The starting design was a 77-residue minibinder against a 4-vinyl reductase (4VR) domain-containing protein from Cyanophyceae. All structures and binding effects were computed rather than measured.

Target sequence: MNLNYVLEAWWWPFTAQGWGNWEVDMSEQKNGFMFVNIFDSAVARTLGDVGKPVCHIYAGLLAGFFSNLVKKDLNAIEIQCYAMGETYCKFLIGKKDRIDAATFWLNEGALAKDIEKRLHHEEYLK

Starting binder: PDLKNMTEVERFEYLLDSLLEEDYAEKVKKYLREKGISEEDIKEFMEFADKVFKNFIKNREKFLEHFRKQDEQLKRI

In silico complex, binder last:
Amino acid sequence: MNLNYVLEAWWWPFTAQGWGNWEVDMSEQKNGFMFVNIFDSAVARTLGDVGKPVCHIYAGLLAGFFSNLVKKDLNAIEIQCYAMGETYCKFLIGKKDRIDAATFWLNEGALAKDIEKRLHHEEYLK
Amino acid sequence: PDLKNMTEVERFEYLLDSLLEEDYAEKVKKYLREKGISEEDIKEFMEFADKVFKNFIKNREKFLEHFRKQDEQLKRI
Repeated sequence: MNLNYVLEAWWWPFTAQGWGNWEVDMSEQKNGFMFVNIFDSAVARTLGDVGKPVCHIYAGLLAGFFSNLVKKDLNAIEIQCYAMGETYCKFLIGKKDRIDAATFWLNEGALAKDIEKRLHHEEYLK
Repeated sequence: PDLKNMTEVERFEYLLDSLLEEDYAEKVKKYLREKGISEEDIKEFMEFADKVFKNFIKNREKFLEHFRKQDEQLKRI
């Protein structure tokens, strides 16, 4: 079955029920990480300006879905959130060590684009 | 629904319940048929989706504990 149809069919009920719209970036999957953007997150919009990422249940769903899709033990974390004053939410999906690194960088104040850049540099050194 | 007054556990359960509504499977199959997907591939997708949902239900407490730890580790900006 076409991968694009699998991804679209999986998220369609979320969108239809107002949880948000998603956009998947699997271009770096061979390098051990992926991104998902979620627009109009119901969780973040409802909770408001909390000053940190709050869409943890979406991170969990993404980790579970992609783990089953690619048959690997993947984790996920939200690296950019509407609840932080951003215009959409961005999630990083990857193995635990990539997620741990991203968590460390988030706590240092790194922005999502800095985290993406650092992940690319680390991959080139492998 | 009022997500503000829910715990993370309640939000997770509410989301799962909304995806497990009786007509969800038929809506997805109709969508896939409209895209021209074969009945064999639709069956394969529905079996995959069922497996993913069962894993969420089976491991939900582990997922929620992980998310709680992630929230505790993150700082306000």

Three binder helices lay across a largely helical, hydrophobic target surface. Helix 1 covered the target's F14, W19, I57 and L61. Helix 2 ran along the target's E8, A9, W12 and P13. Helix 3 placed phenylalanines against the target's W10, F65 and neighbors, then continued past its H56.

## Variant 1: L32→F/F45→W

Binder L32 touched target A9, and binder F45 lay against target M1, V6, A9 and W10. Binding was evaluated for L32→F/F45→W, which was predicted to hurt it. The variant could not be placed reliably. Enlarging two residues around the same alanine may have crowded it, but neither swap was isolated.

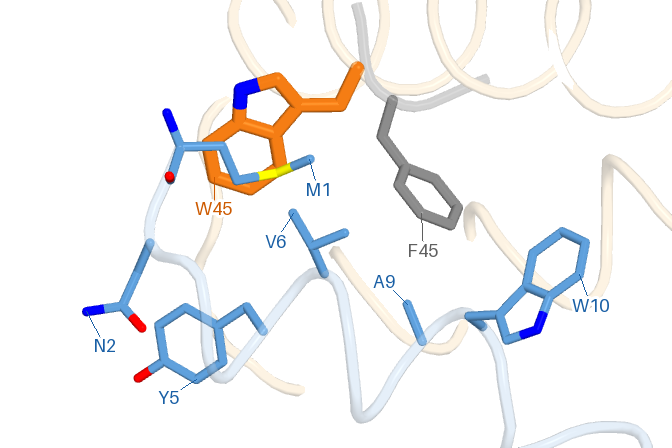
F45→W overlaid on the earlier pose near target M1, V6, A9 and W10, with the old side chain gray, the new one orange and target residues blue. In every panel, a dashed line is a polar contact in that particular model; the text follows the consensus of the predictions, so the two can differ.

## Variant 2: L32→V

The binder's leucine beside target A9 became valine. The predicted effect on binding, judged against the incumbent, was a reduction, and the pose became uncertain. Valine is shorter and less comfortable in helices, so it may have lost reach or local structure.

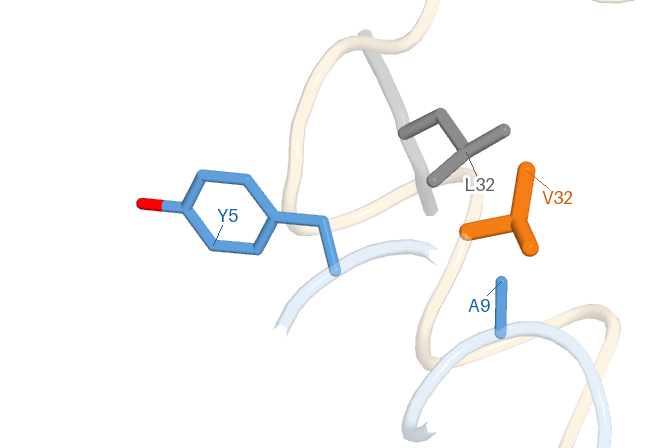
L32→V overlaid on the earlier pose near target Y5 and A9.

## Variant 3: L15→M

Binder L15 sat among target F14, W19 and L61. The computed consequence of L15→M was strengthened binding, making this the incumbent. Methionine kept those partners and added target I57, probably because its longer chain reached farther across the hydrophobic patch. Binder S18 lost its hydrogen bonding to target Q17.

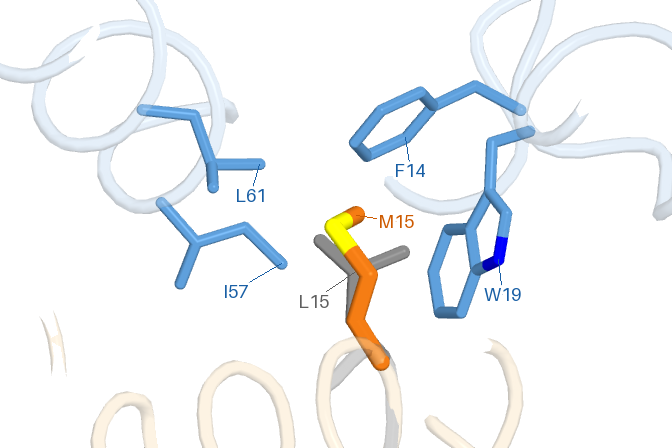
L15→M with target F14, W19, I57 and L61.

## Variant 4: Y14→M/V52→M

Binder Y14 rested on target W19, and binder V52 on target W10 and N68. With Y14→M/V52→M, the binder was predicted to hold the target much less firmly. No dependable pose emerged. Either losing an aromatic contact or lengthening a compact side chain could have been responsible.

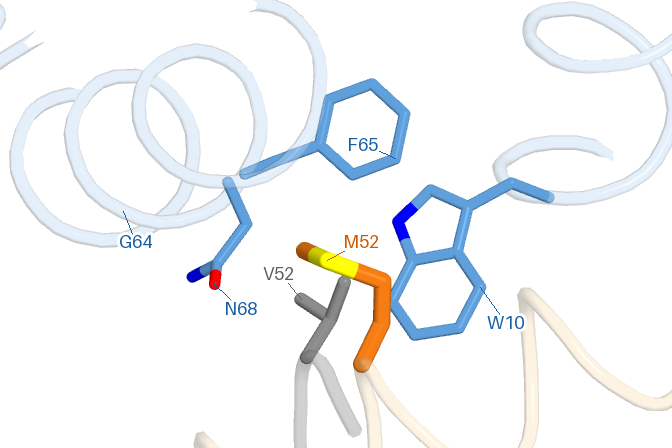
V52→M with target W10, G64, F65 and N68.

## Variant 5: M15→W/K27→N

Binder M15 contacted target F14, W19, I57 and L61, while binder K27 leaned on target W12. After M15→W/K27→N, the modelled interface was plausibly more stable, and both swaps were kept.

The pose shifted. Binder W15 spanned target W19, V43, T46 and I57, binder N27 met target P13, and binder E8 gained a salt bridge to target K52. The broad indole may have suited this nonpolar patch, though the comparison did not separate the swaps.

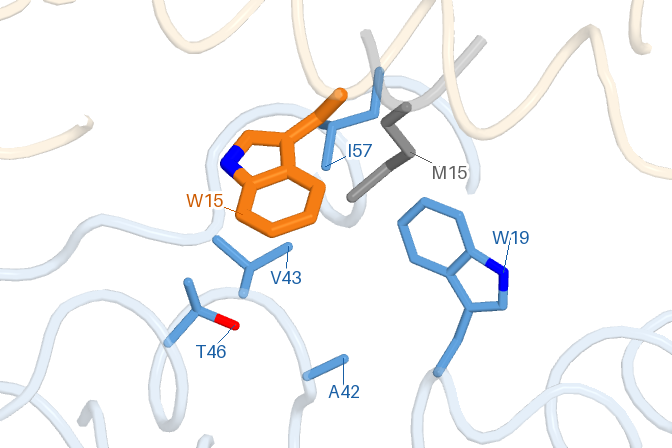
M15→W with target W19, V43, T46 and I57, the old binder overlaid on the new pose.

## Variant 6: Y24→F/F67→L/L74→I/K75→D

Binder Y24 hydrogen-bonded to the backbone of target W10 and nestled against target W10, P13 and F14. Binder F67 touched target H56, while binder L74 and K75 had no consistent partners. Of the two designs, the better predicted binder was by far the incumbent. The variant lacked a credible pose. Removing the tyrosine hydroxyl was one possible cause among the four swaps.

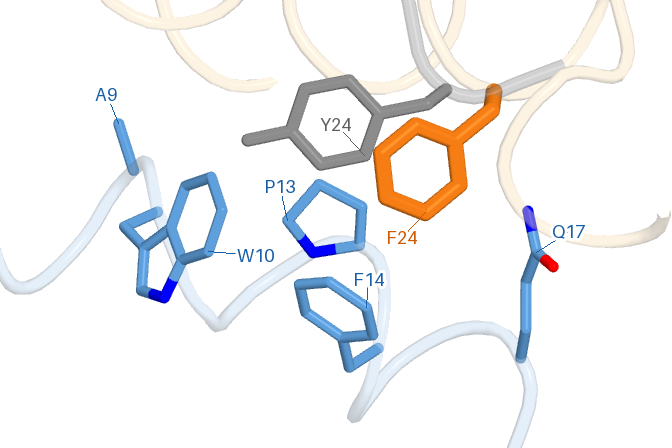
Y24→F with target W10, P13 and F14.

## Variant 7: D41→E/N55→M

Binder D41 made no lasting target contact, and binder N55 hydrogen-bonded to target N68. Evaluation of D41→E/N55→M showed that it badly hurt predicted binding. Binder E41 grazed target M1, and binder M55 lay on target G64. The pose shifted and binder E8 lost its salt bridge to target K52, so the cost may have come from overall reseating rather than either side chain itself.

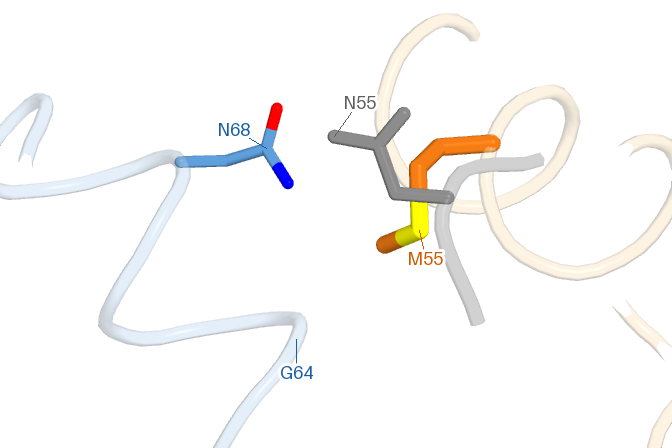
N55→M with target G64 and N68.

## Variant 8: E8→H/Y24→W

Binder E8 paired with target K52, and binder Y24 bonded to the target's W10 backbone beside P13 and F14. Against the incumbent, the computed effect of E8→H/Y24→W on binding was a large reduction, with no trustworthy pose. Histidine lacks the negative charge and tryptophan lacks the hydroxyl, so either polar anchor, or both, may have mattered.

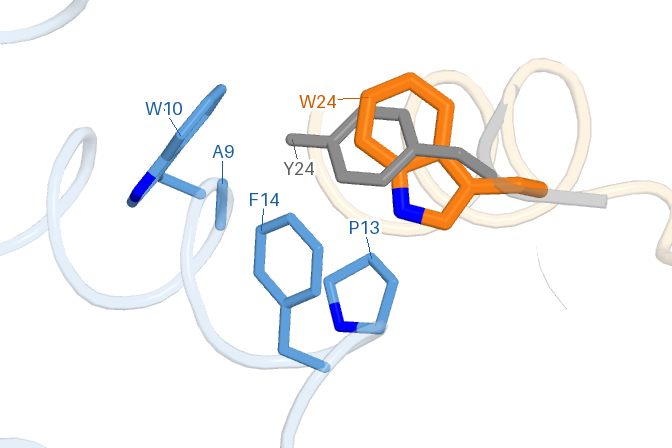
Y24→W with target A9, W10, P13 and F14.

## Variant 9: F63→Y

Binder F63 lay over target G60. The predicted consequence of F63→Y was roughly preserved binding, and the incumbent stayed. Tyrosine retained the contact and added a hydrogen bond to that glycine's backbone. The bond may only have repaid the cost of taking the hydroxyl out of water.

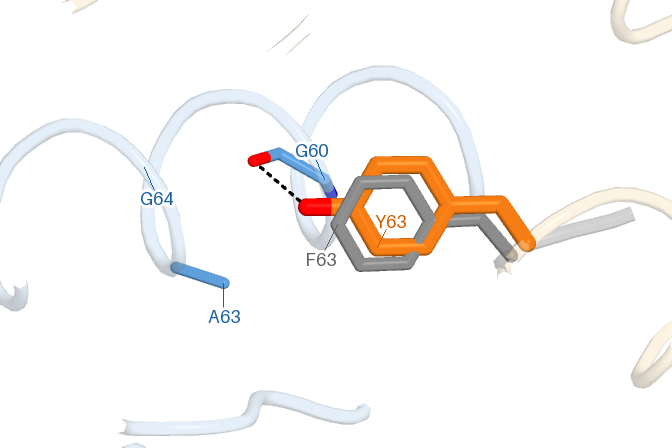
F63→Y with target G60, A63 and G64.

## Variant 10: F56→Y

Binder F56 was seated against target I57, G60 and L61. With F56→Y, the binder was expected to hold the target less firmly. Tyrosine instead contacted target W10, L61 and G64 and hydrogen-bonded to the L61 backbone. Accommodating a hydroxyl in this hydrophobic site probably cost more than the bond returned.

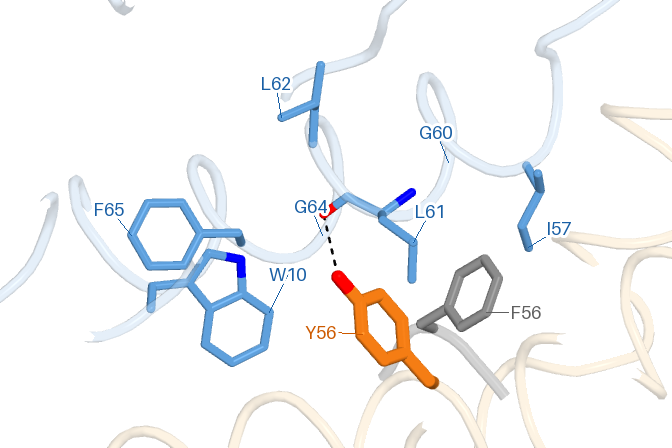
F56→Y with target W10, I57, G60, L61 and G64.

## Variant 11: E8→I/L19→F

Binder E8 formed the salt bridge to target K52, and binder L19 sat among target F14, W19 and L61. After E8→I/L19→F, the modelled interface was plausibly far less stable, and its arrangement was unresolved. Isoleucine could not pair with lysine, and phenylalanine may have crowded the target's rings, but the two effects were inseparable.

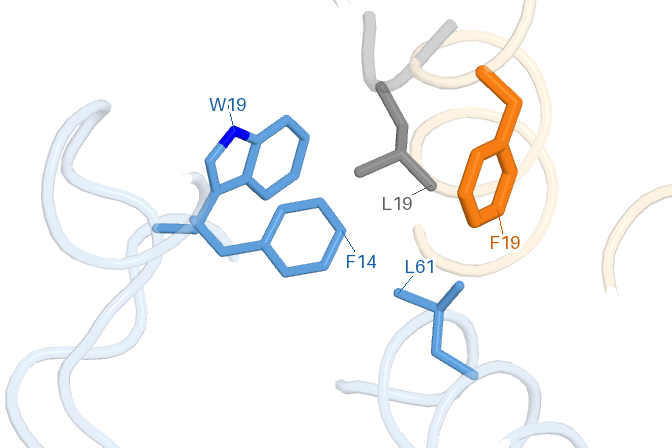
L19→F overlaid on the earlier pose near target F14, W19 and L61.

## Variant 12: F45→I/F53→L/L74→M/K75→R

Binder F45 covered target M1, V6, A9 and W10, and binder F53 touched target F14. Binder L74 and K75 remained unengaged. Between this variant and the incumbent, the predictions strongly favored the incumbent.

In a shifted pose, binder I45 met target M1, Y5 and V6 but not A9 or W10. Binder L53 only brushed target W10, binder M74 grazed target K52 and H56, and binder R75 stayed free. Shrinking both aromatics may have underfilled the interface.

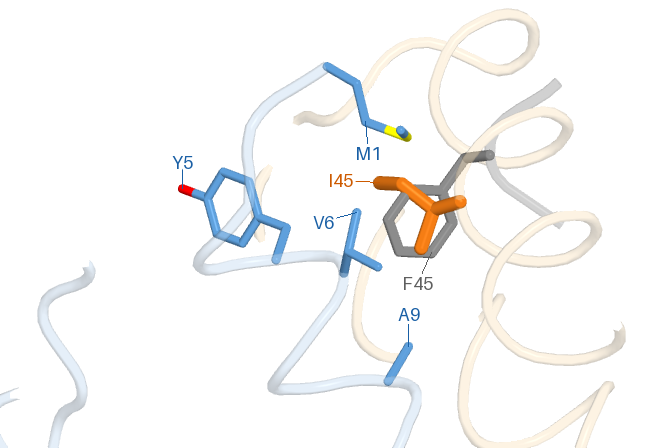
F45→I with target M1, Y5, V6 and A9, the old binder overlaid on the new pose.

## Variant 13: F12→Y/L19→I/D41→E/N55→M

Binder F12 touched target H56 and I57, and binder L19 touched target F14, W19 and L61. Binder D41 was unengaged, while binder N55 bonded to target N68. When evaluated, this combination helped predicted binding and became the incumbent.

Binder Y12 kept the same partners, and binder I19 met target W19, I57 and L61. Binder M55 lay along target G64 and S67, with binder E41 still free. Since D41→E/N55→M had fared badly alone, the helix 1 swaps probably changed how that pair was accommodated. No single swap could be credited.

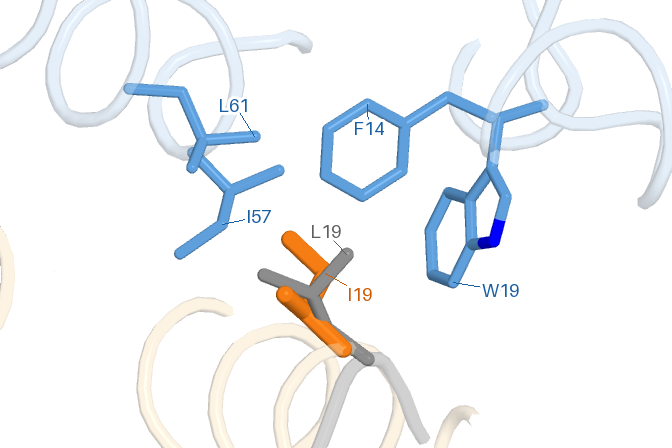
L19→I with target F14, W19, I57 and L61.

## Variant 14: F53→M

Binder F53 rested against target F14. Relative to the incumbent, the predicted effect of F53→M on binding was a reduction. Methionine contacted target W10 instead, and binder E8 lost its salt bridge to target K52. A rigid ring probably braced this aromatic part of the target better than a flexible chain.

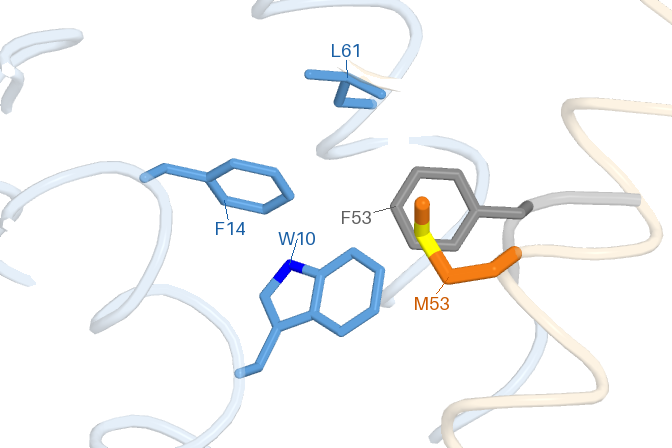
F53→M with target W10, F14 and L61.

## Variant 15: W15→I

Binder W15 bridged target W19, V43, T46 and I57. The modelled consequence of W15→I was weakened binding. The pose shifted, leaving isoleucine against target F14 and W19 and breaking the salt bridge to target K52. The smaller side chain apparently could not span the patch that tryptophan had covered.

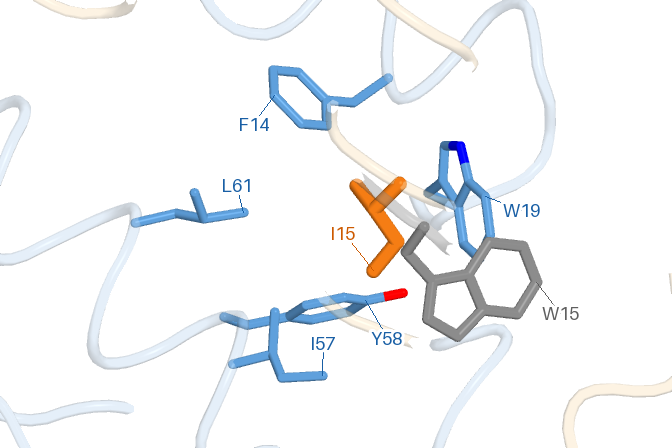
W15→I with target F14, W19, I57 and L61, the old binder overlaid on the new pose.

## Variant 16: W15→M

The same binder tryptophan, against target W19, V43, T46 and I57, returned to methionine. With W15→M, the binder was predicted to hold the target much less firmly. Methionine kept most partners but lost target T46, while binder Y12 left target H56 and binder L16 left target I57. Although methionine had beaten leucine earlier, tryptophan's breadth seemed to seat helix 1 better. The contacts did not explain why this loss exceeded isoleucine's.

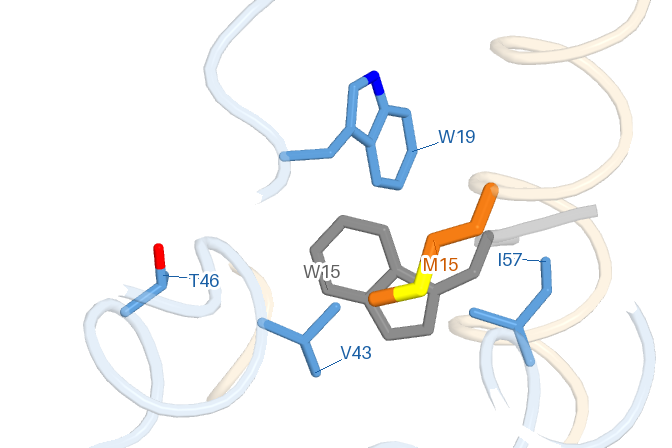
W15→M with target W19, V43, T46 and I57.

## Variant 17: F67→E

Binder F67 touched target H56. After F67→E, the modelled interface was plausibly more stable, and the swap was kept. Glutamate made no persistent target contact, but binder K62 gained a salt bridge to target D73. Binder I19 lost target L61. A polar residue at this edge may have let helix 3 settle differently, though the contacts offered no direct explanation.

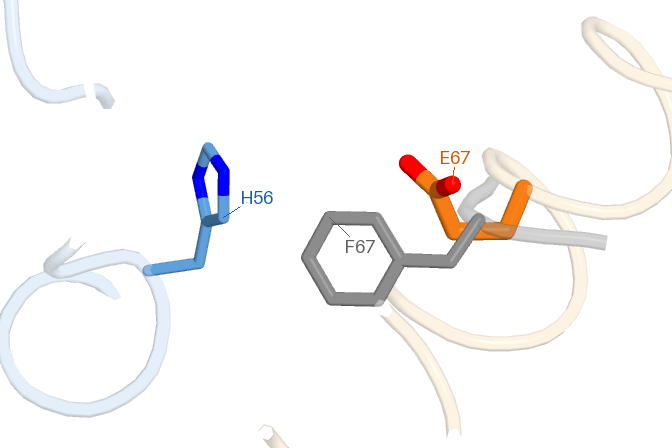
F67→E with target H56.

## The final design

Variant 17 was the best overall, with a confidently modelled interface and far better predicted binding than the start. It carried F12→Y/L15→W/L19→I/K27→N/D41→E/N55→M/F67→E.

Final binder: PDLKNMTEVERYEYWLDSILEEDYAENVKKYLREKGISEEEIKEFMEFADKVFKMFIKNREKFLEHERKQDEQLKRI

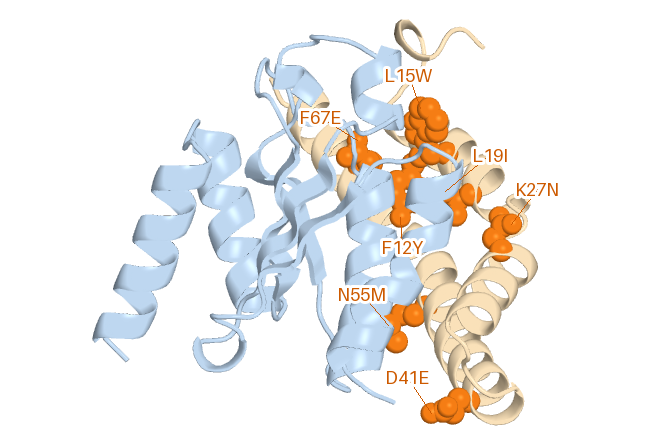
The final complex, with the target pale blue, the binder pale orange and side chains differing from the start as orange spheres.

The predictions favored a broad hydrophobic interface with closely fitted side chains. The clearest preference was tryptophan at binder position 15, spanning target W19, V43, T46 and I57. They also favored phenylalanine at binder 53, beside target W10 and F14, and at binder 56, over target I57, G60 and L61. Leucine was preferred to valine at binder 32, against target A9.

Evidence from combined swaps was less certain. It supported keeping binder F45 and V52 around target W10, an aliphatic residue at binder 19 beside target W19, binder Y24 for its bond to the target's W10 backbone, and an acid at binder 8 opposite target K52. At the edge, binder 67 did better as glutamate than phenylalanine, and binder 63 accepted either phenylalanine or tyrosine.

The predictions argued against shrinking the central aromatics or adding a hydroxyl at binder 56. An extra hydrogen bond did not guarantee a gain, and swaps that fared poorly alone could still belong in a better combination.